# Nanobody substitutions against an eL8/eL30/eS12/Gadd45 domain protein

The target is the ribosomal protein eL8/eL30/eS12/Gadd45 domain-containing protein from Characiphysae.

Target sequence: MVNENKSLVEALQSADADGRVTVGVYECAKIMTDDPDSVSFCVLAMDEEFECDIALQIHFTLIQAFCFDNDISIVRVNDVQRLAEIVSAKDETEDCHCLLITSPADGSWEDPALEKLHMFCEESRRSNDWLPEITLPAR

Starting nanobody, numbered sequentially along its chain: EVQLVESGGGLVQPGRSLTLSCAASGFSVSTWTMGWYRQAPGKQRELVAAILSGLISYADSVKGRFTISRDNAKNSIYLQMNSLRPEDTALYYCAARDNHTFEDYWGQGTQVTVSS

Structure prediction before any mutation:
């Protein structure tokens, strides 16, 4: 859907500018372990290699299960490179297969784009789609 | 060199318990993704349990009966298997994934047979 595409890009850019994006499968898992209440939104990048390798799915299984158990909104995208561009990854080898948006420490207002994403995820779960896909907008 | 060595398999009666162990070397189990897979004859290998940092996941078929755990001091992971059923019969593998290179490493497997 067009609105959720733009909302994802806006939410990631806003959180990245505010220093609230965590990148990397291990780095995200550590925050989920240490401070789960701070996790607002999760993005899994599932590129074409994901469909060919059951061992690659182990990370996504772990992250999905945690998000489901803790009611954390989660989506998948199929373009790891585009995702890395959106969050201004400075190291080309940086792992962009998993990203988290954390809540502001001071409890400031929630980003309207993030609110729309939460509603999108809730609607998807009512339709029994627990890991909805968002197609990122073209460059 | 990365090595994974499973042990603890065997023949057991339905309803009994077994504990599998996987000793790792060449990396730290605390920072890599670790998992237990199993493969029954004629079937595809399937994920049984996984652990990464404090996150844990189980296959639906074993949830509530199996428990994965990690001992960082011994650099090992374990699979406690309770209330075993004949359908749990399989070759059980320890697996590890380097989170930076996405290289996968597998043990040789330990056989678990549940039969009356």
């Amino acid at each position: 859907m067009v609105n959720e595409n733009k909302s994802l890009v806006e939410a990631l850019q806003s959180a990245d500018a505010d220093g609230r994006v965590t990148v990397g499968v291990y780095e995200c898992a550590k925050i989920m372990t240490d401070d789960p209440d701070s996790v607002s939104f999760c993005v899994l990048a599932m590129d074409e290699e994901f469909e060919c390798d059951i061992a690659l799915q182990i990370h996504f299984t772990l992250i999905q299960a945690f998000c489901f158990d803790n009611d954390i909104s989660i989506v998948r995208v199929n373009d790891v490179q585009r995702l890395a561009e959106i969050v201004s990854a400075k190291d080309e080898t940086e792992d962009c297969h998993c990203l988290l948006i954390t809540s502001p420490a001071d409890g400031s207002w929630e980003d309207p784009a993030l609110e729309k994403l939460h509603m999108f995820c809730e609607e998807s779960r009512r339709s029994n789609d627990w890991l909805p896909e968002i197609t990122l907008p073209a460059r | 060199e990365v090595q994974l060595v499973e042990s603890g398999g065997g023949l057991v009666q339905p309803g009994r318990s077994l504990t599998l162990s996987c000793a790792a070397s060449g990396f730290s189990v605390s920072t890599w993704t670790m998992g237990w897979y199993r493969q029954a004859p004629g079937k595809q290998r399937e994920l049984v349990a996984a652990i990464l940092s404090g996150l844990i996941s189980y296959a639906d078929s074993v949830k509530g009966r199996f428990t994965i755990s990690r001992d960082n001091a011994k650099n090992s992971i374990y699979l406690q298997m309770n209330s075993l059923r004949p359908e749990d019969t399989a070759l059980y593998y320890c697996a590890a994934r380097d989170n930076h290179t996405f290289e996968d490493y597998w043990g040789q497997g330990t056989q678990v047979t549940v039969s009356s």

Every structure and binding outcome here is a computed prediction, not a measurement.

## Round 1: Glutamine in place of Gly54

The binder's Gly54, in CDR2, hydrogen-bonds through its backbone to target Thr33. Does glutamine here affect binding?

Result: It seems to, as predicted binding weakens greatly. The starting design remains the incumbent, our best so far. The variant cannot be placed reliably on the target, so the reason is uncertain, but the loop may need glycine's small size or backbone freedom.

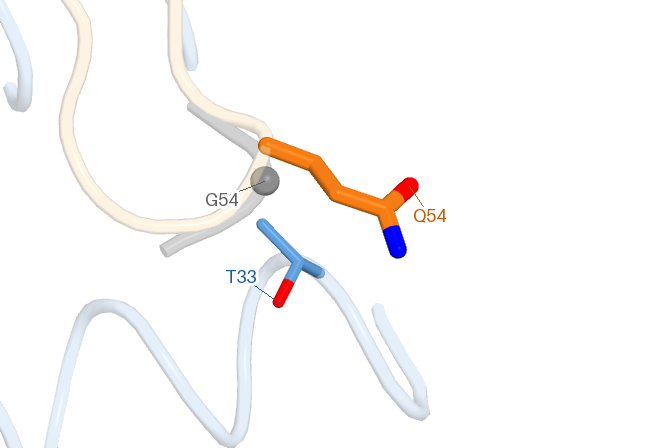
Glutamine in place of Gly54 near target Thr33, with the old residue gray, the new one orange and the target blue. Only one of the repeated predictions is pictured each time, with dashes for its possible hydrogen bonds; the text goes by what most predictions agree on, which may be fewer bonds.

## Round 2: Leucine in place of Ser53

Next door, the binder's Ser53 touches target Ala29 and hydrogen-bonds to target Thr33. What would you predict for leucine?

Result: Probably stronger engagement, and this variant becomes the incumbent. Leu53 lies against target Tyr26, Ala29, Lys30 and Thr33. Covering more of that helix likely outweighs the lost hydrogen bond.

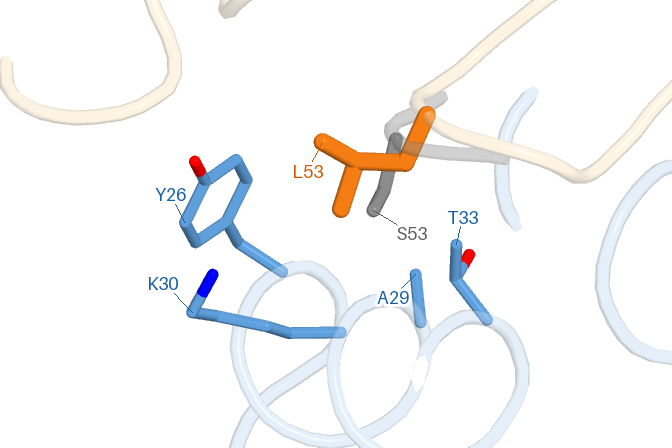
Leucine in place of Ser53, with target Tyr26, Ala29, Lys30 and Thr33.

## Round 3: Valine, phenylalanine and aspartate in place of Ser57, Arg97 and Glu103

The binder's Ser57, in CDR2, touches target Thr61 and Leu62. In CDR3, Arg97 forms a salt bridge with target Asp53 and touches target Ala55, while Glu103 has no lasting contact. How should the triple substitution rank?

Result: Far above the incumbent in predicted binding, so all three substitutions carry forward. Phe97 rests on target Ile54, Ala55, Ile58 and His59, Val57 adds target Ala65, and Asp103 still lacks a steady partner. A ring plausibly suits this largely nonpolar helix better than a charge, though this round alone cannot assign credit.

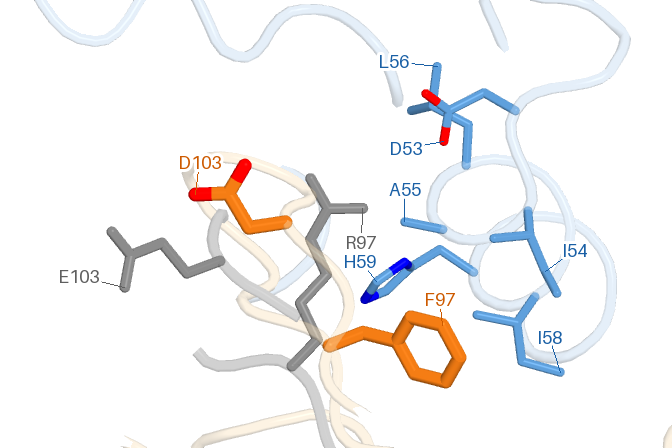
Phenylalanine and aspartate in place of Arg97 and Glu103, with target Asp53, Ile54, Ala55, Ile58 and His59.

## Round 4: Tyrosine in place of Asp98

The binder's Asp98, in CDR3, only grazes target His59. Does a large aromatic residue here alter binding?

Result: It doesn't appear to in the prediction, and the incumbent stays. Tyr98 finds no stable contact, suggesting that this position offers little access to the target.

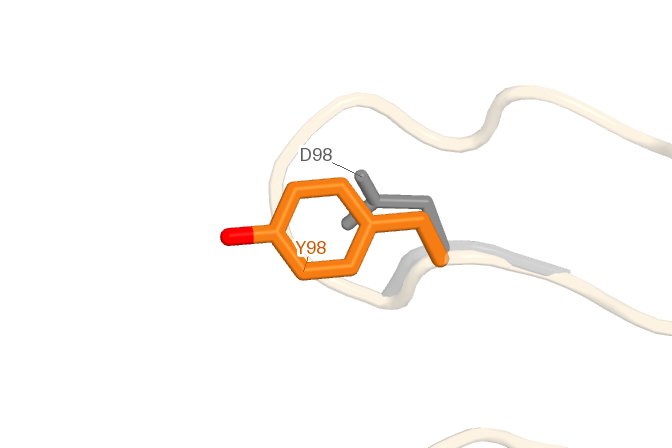
Tyrosine in place of Asp98, with no target residue near enough to draw.

## Round 5: Leucine, valine and proline in place of Val57, Phe97 and Asp104

The binder's Val57 meets target Thr61, Leu62 and Ala65. Phe97 covers target Ile54, Ala55, Ile58 and His59, and CDR3's Asp104 touches target Ile54. What follows from replacing all three?

Result: Weaker engagement is expected, so we keep the incumbent. Leu57 loses target Ala65, Val97 keeps only target Ala55 and His59, and Pro104 just brushes target Ala55. Thinner packing or a proline-constrained loop could be responsible, but the effects cannot be separated.

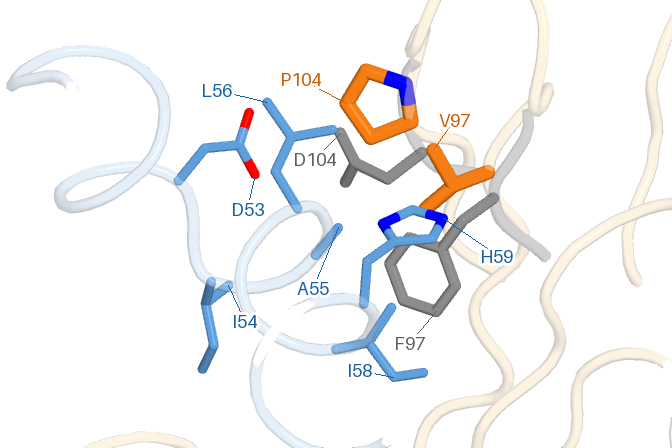
Valine and proline in place of Phe97 and Asp104, with target Ile54, Ala55, Ile58 and His59.

## Round 6: Prolines in place of Asp98 and Asn99, serine in place of Asp104

In the binder's CDR3, Asp98 skims target His59, Asn99 touches target Tyr26 and His59, and Asp104 meets target Ile54. Where does this variant belong?

Result: About level in predicted binding with the incumbent, which stays. Pro98 has no steady contact, Pro99 keeps target Tyr26, and Ser104 hardly reaches target Ile54. The binder's Phe102 loses some packing while its Thr33, Tyr37 and Leu47 gain some, perhaps an even trade.

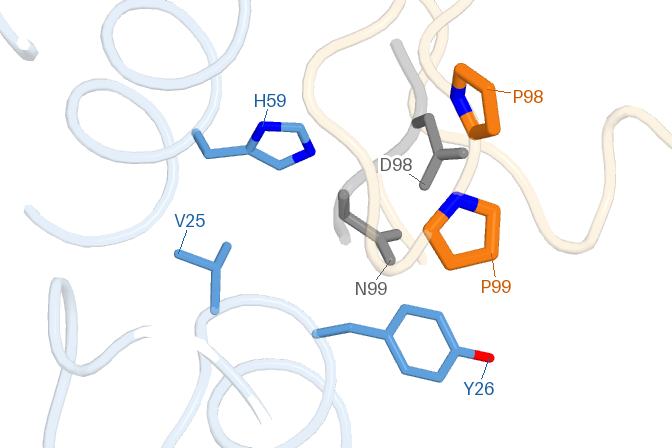
Prolines in place of Asp98 and Asn99, with target Val25, Tyr26 and His59.

## Round 7: Isoleucine in place of Asn99

The binder's Asn99 sits against target Tyr26 and His59. Does making it hydrophobic affect binding?

Result: Apparently not, since modelled binding is similar, and the incumbent holds. Ile99 touches the same target residues, so the amide seems dispensable and extra hydrophobicity seems to add little.

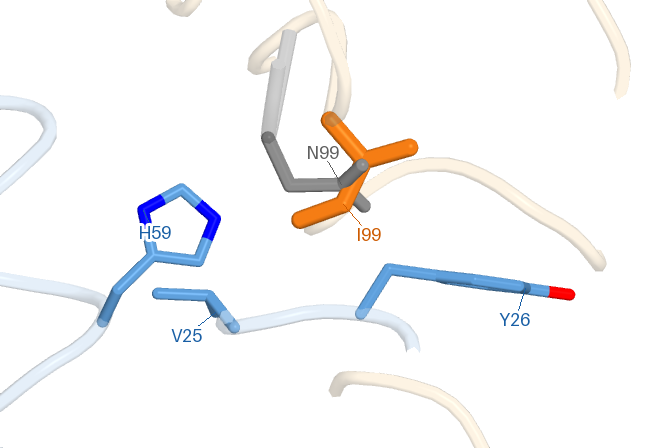
Isoleucine in place of Asn99, with target Val25, Tyr26 and His59.

## Round 8: Isoleucine in place of Phe97

The binder's Phe97 spans target Ile54, Ala55, Ile58 and His59. What do you expect from a smaller, branched hydrocarbon?

Result: No real change in engagement is predicted, and Phe97 stays. Ile97 reaches only target Ala55 and His59, but the binder's Thr33 and Tyr37 pick up target Ile58, which may compensate. An aromatic ring appears optional.

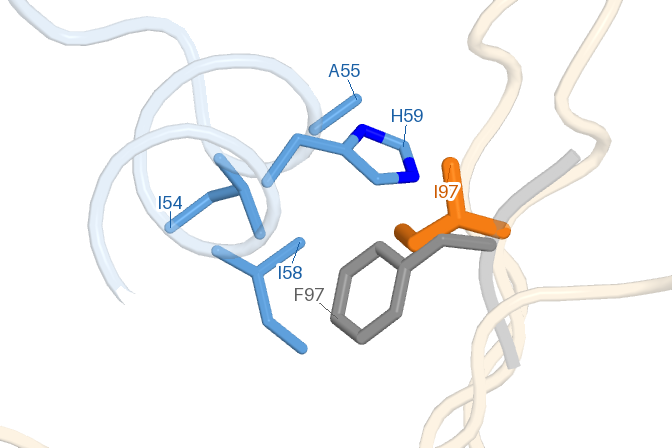
Isoleucine in place of Phe97, with target Ile54, Ala55, Ile58 and His59.

## Round 9: Leucines in place of Ile56, Val57 and Phe102

The binder's Ile56 grazes target Leu62, and Val57 meets target Thr61, Leu62 and Ala65. In CDR3, Phe102 contacts target Val25, Leu56, His59 and His97. How should three leucines rank?

Result: Below the incumbent in modelled binding, so none is kept. Leu56 still only grazes target Leu62, Leu57 loses target Ala65, and Leu102 retains only target Leu56. Lost packing may add up, but no single substitution can be blamed.

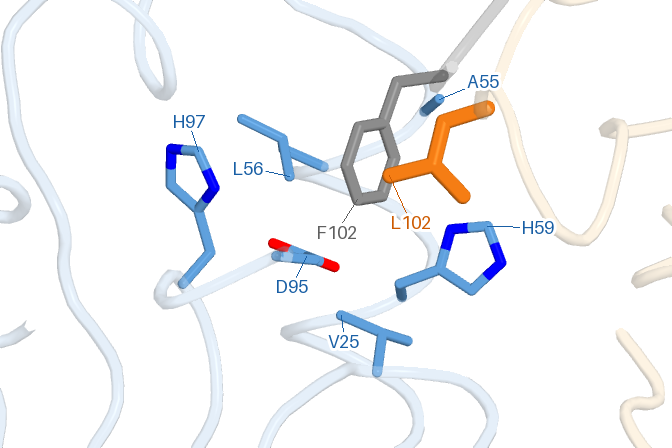
Leucine in place of Phe102, with target Val25, Leu56, His59 and His97.

## Round 10: Glutamine in place of Val57

The binder's Val57 lies along target Thr61, Leu62 and Ala65. Does a longer, polar side chain make a difference?

Result: It doesn't appear to change predicted binding, and the incumbent remains. Gln57 keeps target Thr61 and Ala65 while losing target Leu62. The site may be exposed enough to accommodate an amide.

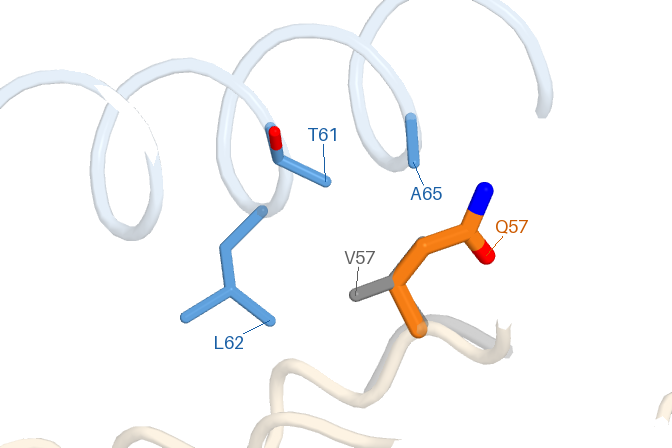
Glutamine in place of Val57, with target Thr61, Leu62 and Ala65.

## Round 11: Isoleucine in place of Leu55

The binder's Leu55, in CDR2, nestles among target Ala29, Met32, Leu62, Ile63 and Phe66. What would its isomer do?

Result: Computed engagement is about the same, and Leu55 stays. Ile55 keeps all those partners except target Ile63, so this hydrophobic patch between helices seems to accept either shape.

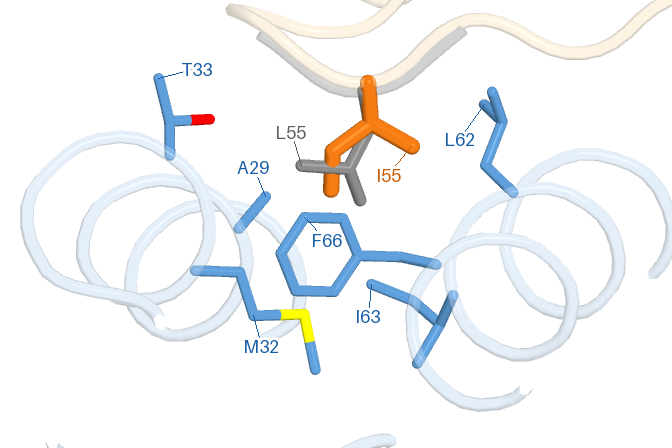
Isoleucine in place of Leu55, with target Ala29, Met32, Leu62, Ile63 and Phe66.

## Round 12: Arginine in place of Leu55

Take the binder's Leu55 again, amid the same nonpolar target residues. Where would you rank arginine?

Result: Below the incumbent in predicted binding, so it is set aside. Arg55 touches target Leu62, Ala65 and Phe66 and forms a salt bridge with target Asp69, but leaves target Ala29, Met32 and Ile63. The binder's Gly54 also loses its hydrogen bond. The new charge pair probably cannot repay those losses.

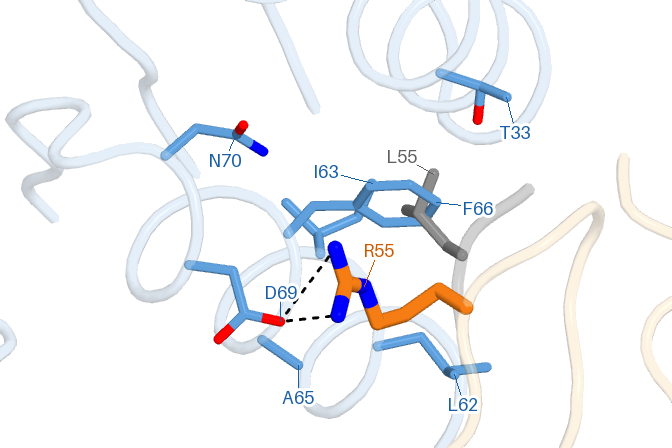
Arginine in place of Leu55, with target Leu62, Ala65, Phe66 and Asp69.

## Round 13: Arginine in place of His100

The binder's His100, in CDR3, has no persistent target contact. Does arginine here affect binding?

Result: Not appreciably, by prediction, and the incumbent stands. Arg100 forms a salt bridge with target Glu27, while the binder's Asn99 loses target His59 and its Phe102 loses target His97. Those losses, or competition from water, may cancel the benefit.

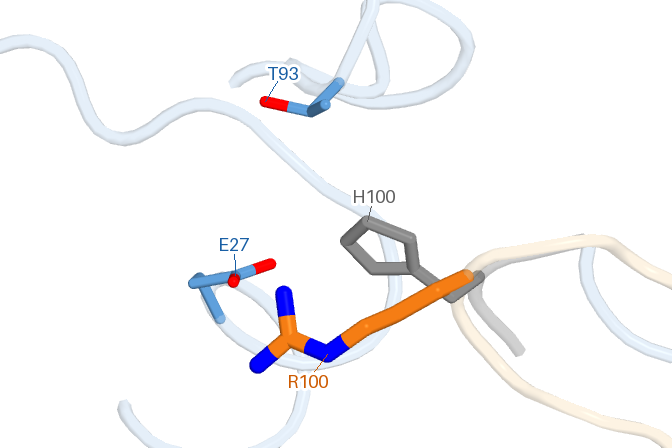
Arginine in place of His100, with target Glu27 and Thr93.

## Round 14: Leucine in place of Phe102

The binder's Phe102 touches target Val25, Leu56, His59 and His97. What happens when this leucine comes alone?

Result: Probably no change in engagement, so the incumbent is retained. Leu102 touches only target Ala55 and Leu56, which apparently suffices. The predicted decline in round 9 therefore likely involves the CDR2 substitutions, on their own or combined with this one.

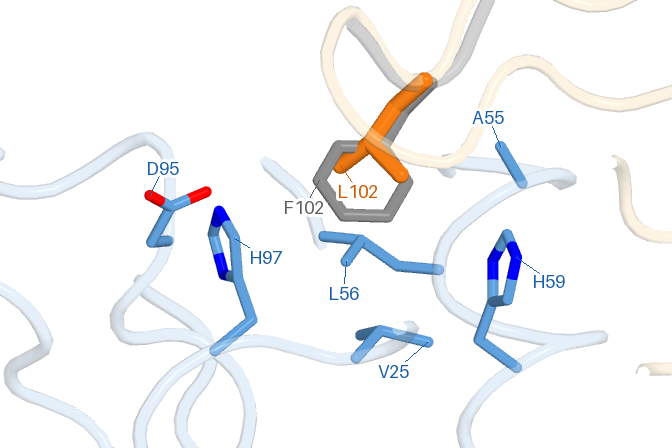
Leucine in place of Phe102, with target Val25, Ala55, Leu56, His59 and His97.

## Round 15: Arginine in place of Phe97

The binder's Phe97 covers target Ile54, Ala55, Ile58 and His59. How should a return to the starting arginine rank?

Result: Far below the incumbent in predicted binding, and Phe97 stays. Arg97 regains the salt bridge to target Asp53 but otherwise rests only on target Ala55. This single substitution points to Phe97 as the main source of the gain in round 3, probably through nonpolar packing.

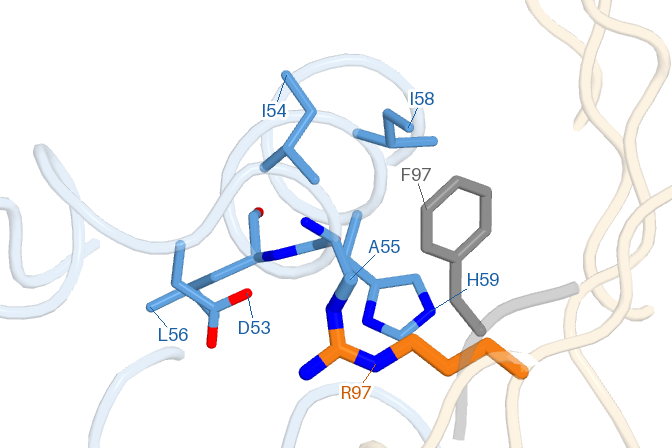
Arginine in place of Phe97, with target Asp53, Ile54, Ala55, Ile58 and His59.

## Round 16: Leucine, serine and aspartate in place of Thr31, Phe97 and Asn99

The binder's Thr31, in CDR1, brushes target Tyr26. Phe97 covers its usual patch around target Ile58, and Asn99 meets target Tyr26 and His59. Does this combination affect binding?

Result: It seems to, with weaker binding predicted, and the incumbent holds. Leu31 settles on target Tyr26, and Ser97 hydrogen-bonds to target His59. Asp99 touches target Val25 and Tyr26, hydrogen-bonding to the latter's backbone, but sits near negatively charged target Glu27. Lost ring packing and charge repulsion are both plausible causes.

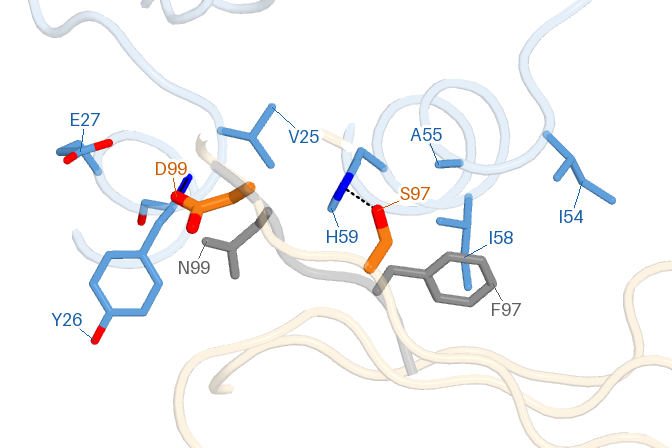
Serine and aspartate in place of Phe97 and Asn99, with target Val25, Tyr26, Glu27, Ile58 and His59.

## Round 17: Serine in place of Val57

The binder's Val57 contacts target Thr61, Leu62 and Ala65. What do you predict for restoring the starting serine?

Result: Little change in engagement is expected, and Val57 stays. Ser57 keeps target Thr61 and Leu62 but misses target Ala65, suggesting that valine contributes little to the gain in round 3.

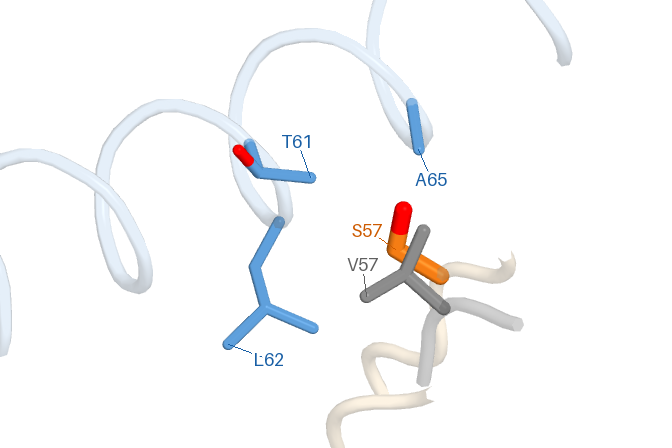
Serine in place of Val57, with target Thr61, Leu62 and Ala65.

## What does this target want from a binder?

The best design overall is the round 3 variant, far above the start in predicted binding and with a confidently modelled interface. It carries Leu53, Val57, Phe97 and Asp103.

Final sequence: EVQLVESGGGLVQPGRSLTLSCAASGFSVSTWTMGWYRQAPGKQRELVAAILLGLIVYADSVKGRFTISRDNAKNSIYLQMNSLRPEDTALYYCAAFDNHTFDDYWGQGTQVTVSS

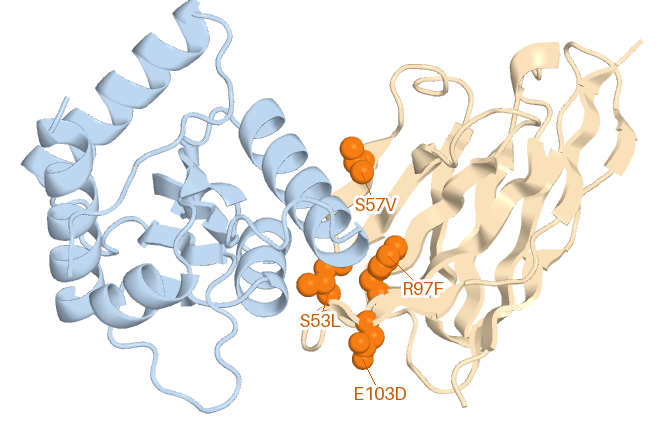
The whole final complex, with the target pale blue, the binder pale orange and side chains that differ from the start as orange spheres.

The predictions favor nonpolar coverage of the target's helices. Binder position 97 does best with a sizeable hydrophobic side chain, phenylalanine or isoleucine, against the helix bearing target Ala55 and His59. In CDR2, they favor leucine at 53 against target Tyr26, Ala29 and Lys30, glycine at 54 beside target Thr33, and leucine or isoleucine at 55 among target Met32, Leu62 and Phe66.

Other binder positions look more forgiving. Position 57 accepts valine, serine or glutamine, 102 accepts phenylalanine or leucine, and the single substitutions at 98, 99 and 100 change little.

The predictions argue against glutamine at binder position 54 and against arginine at 55 or 97, where a salt bridge comes at the expense of hydrophobic packing. Leucine at 57, valine or serine at 97 and aspartate at 99 warrant milder caution, since they appear only in combinations predicted to bind more weakly and are never tested alone.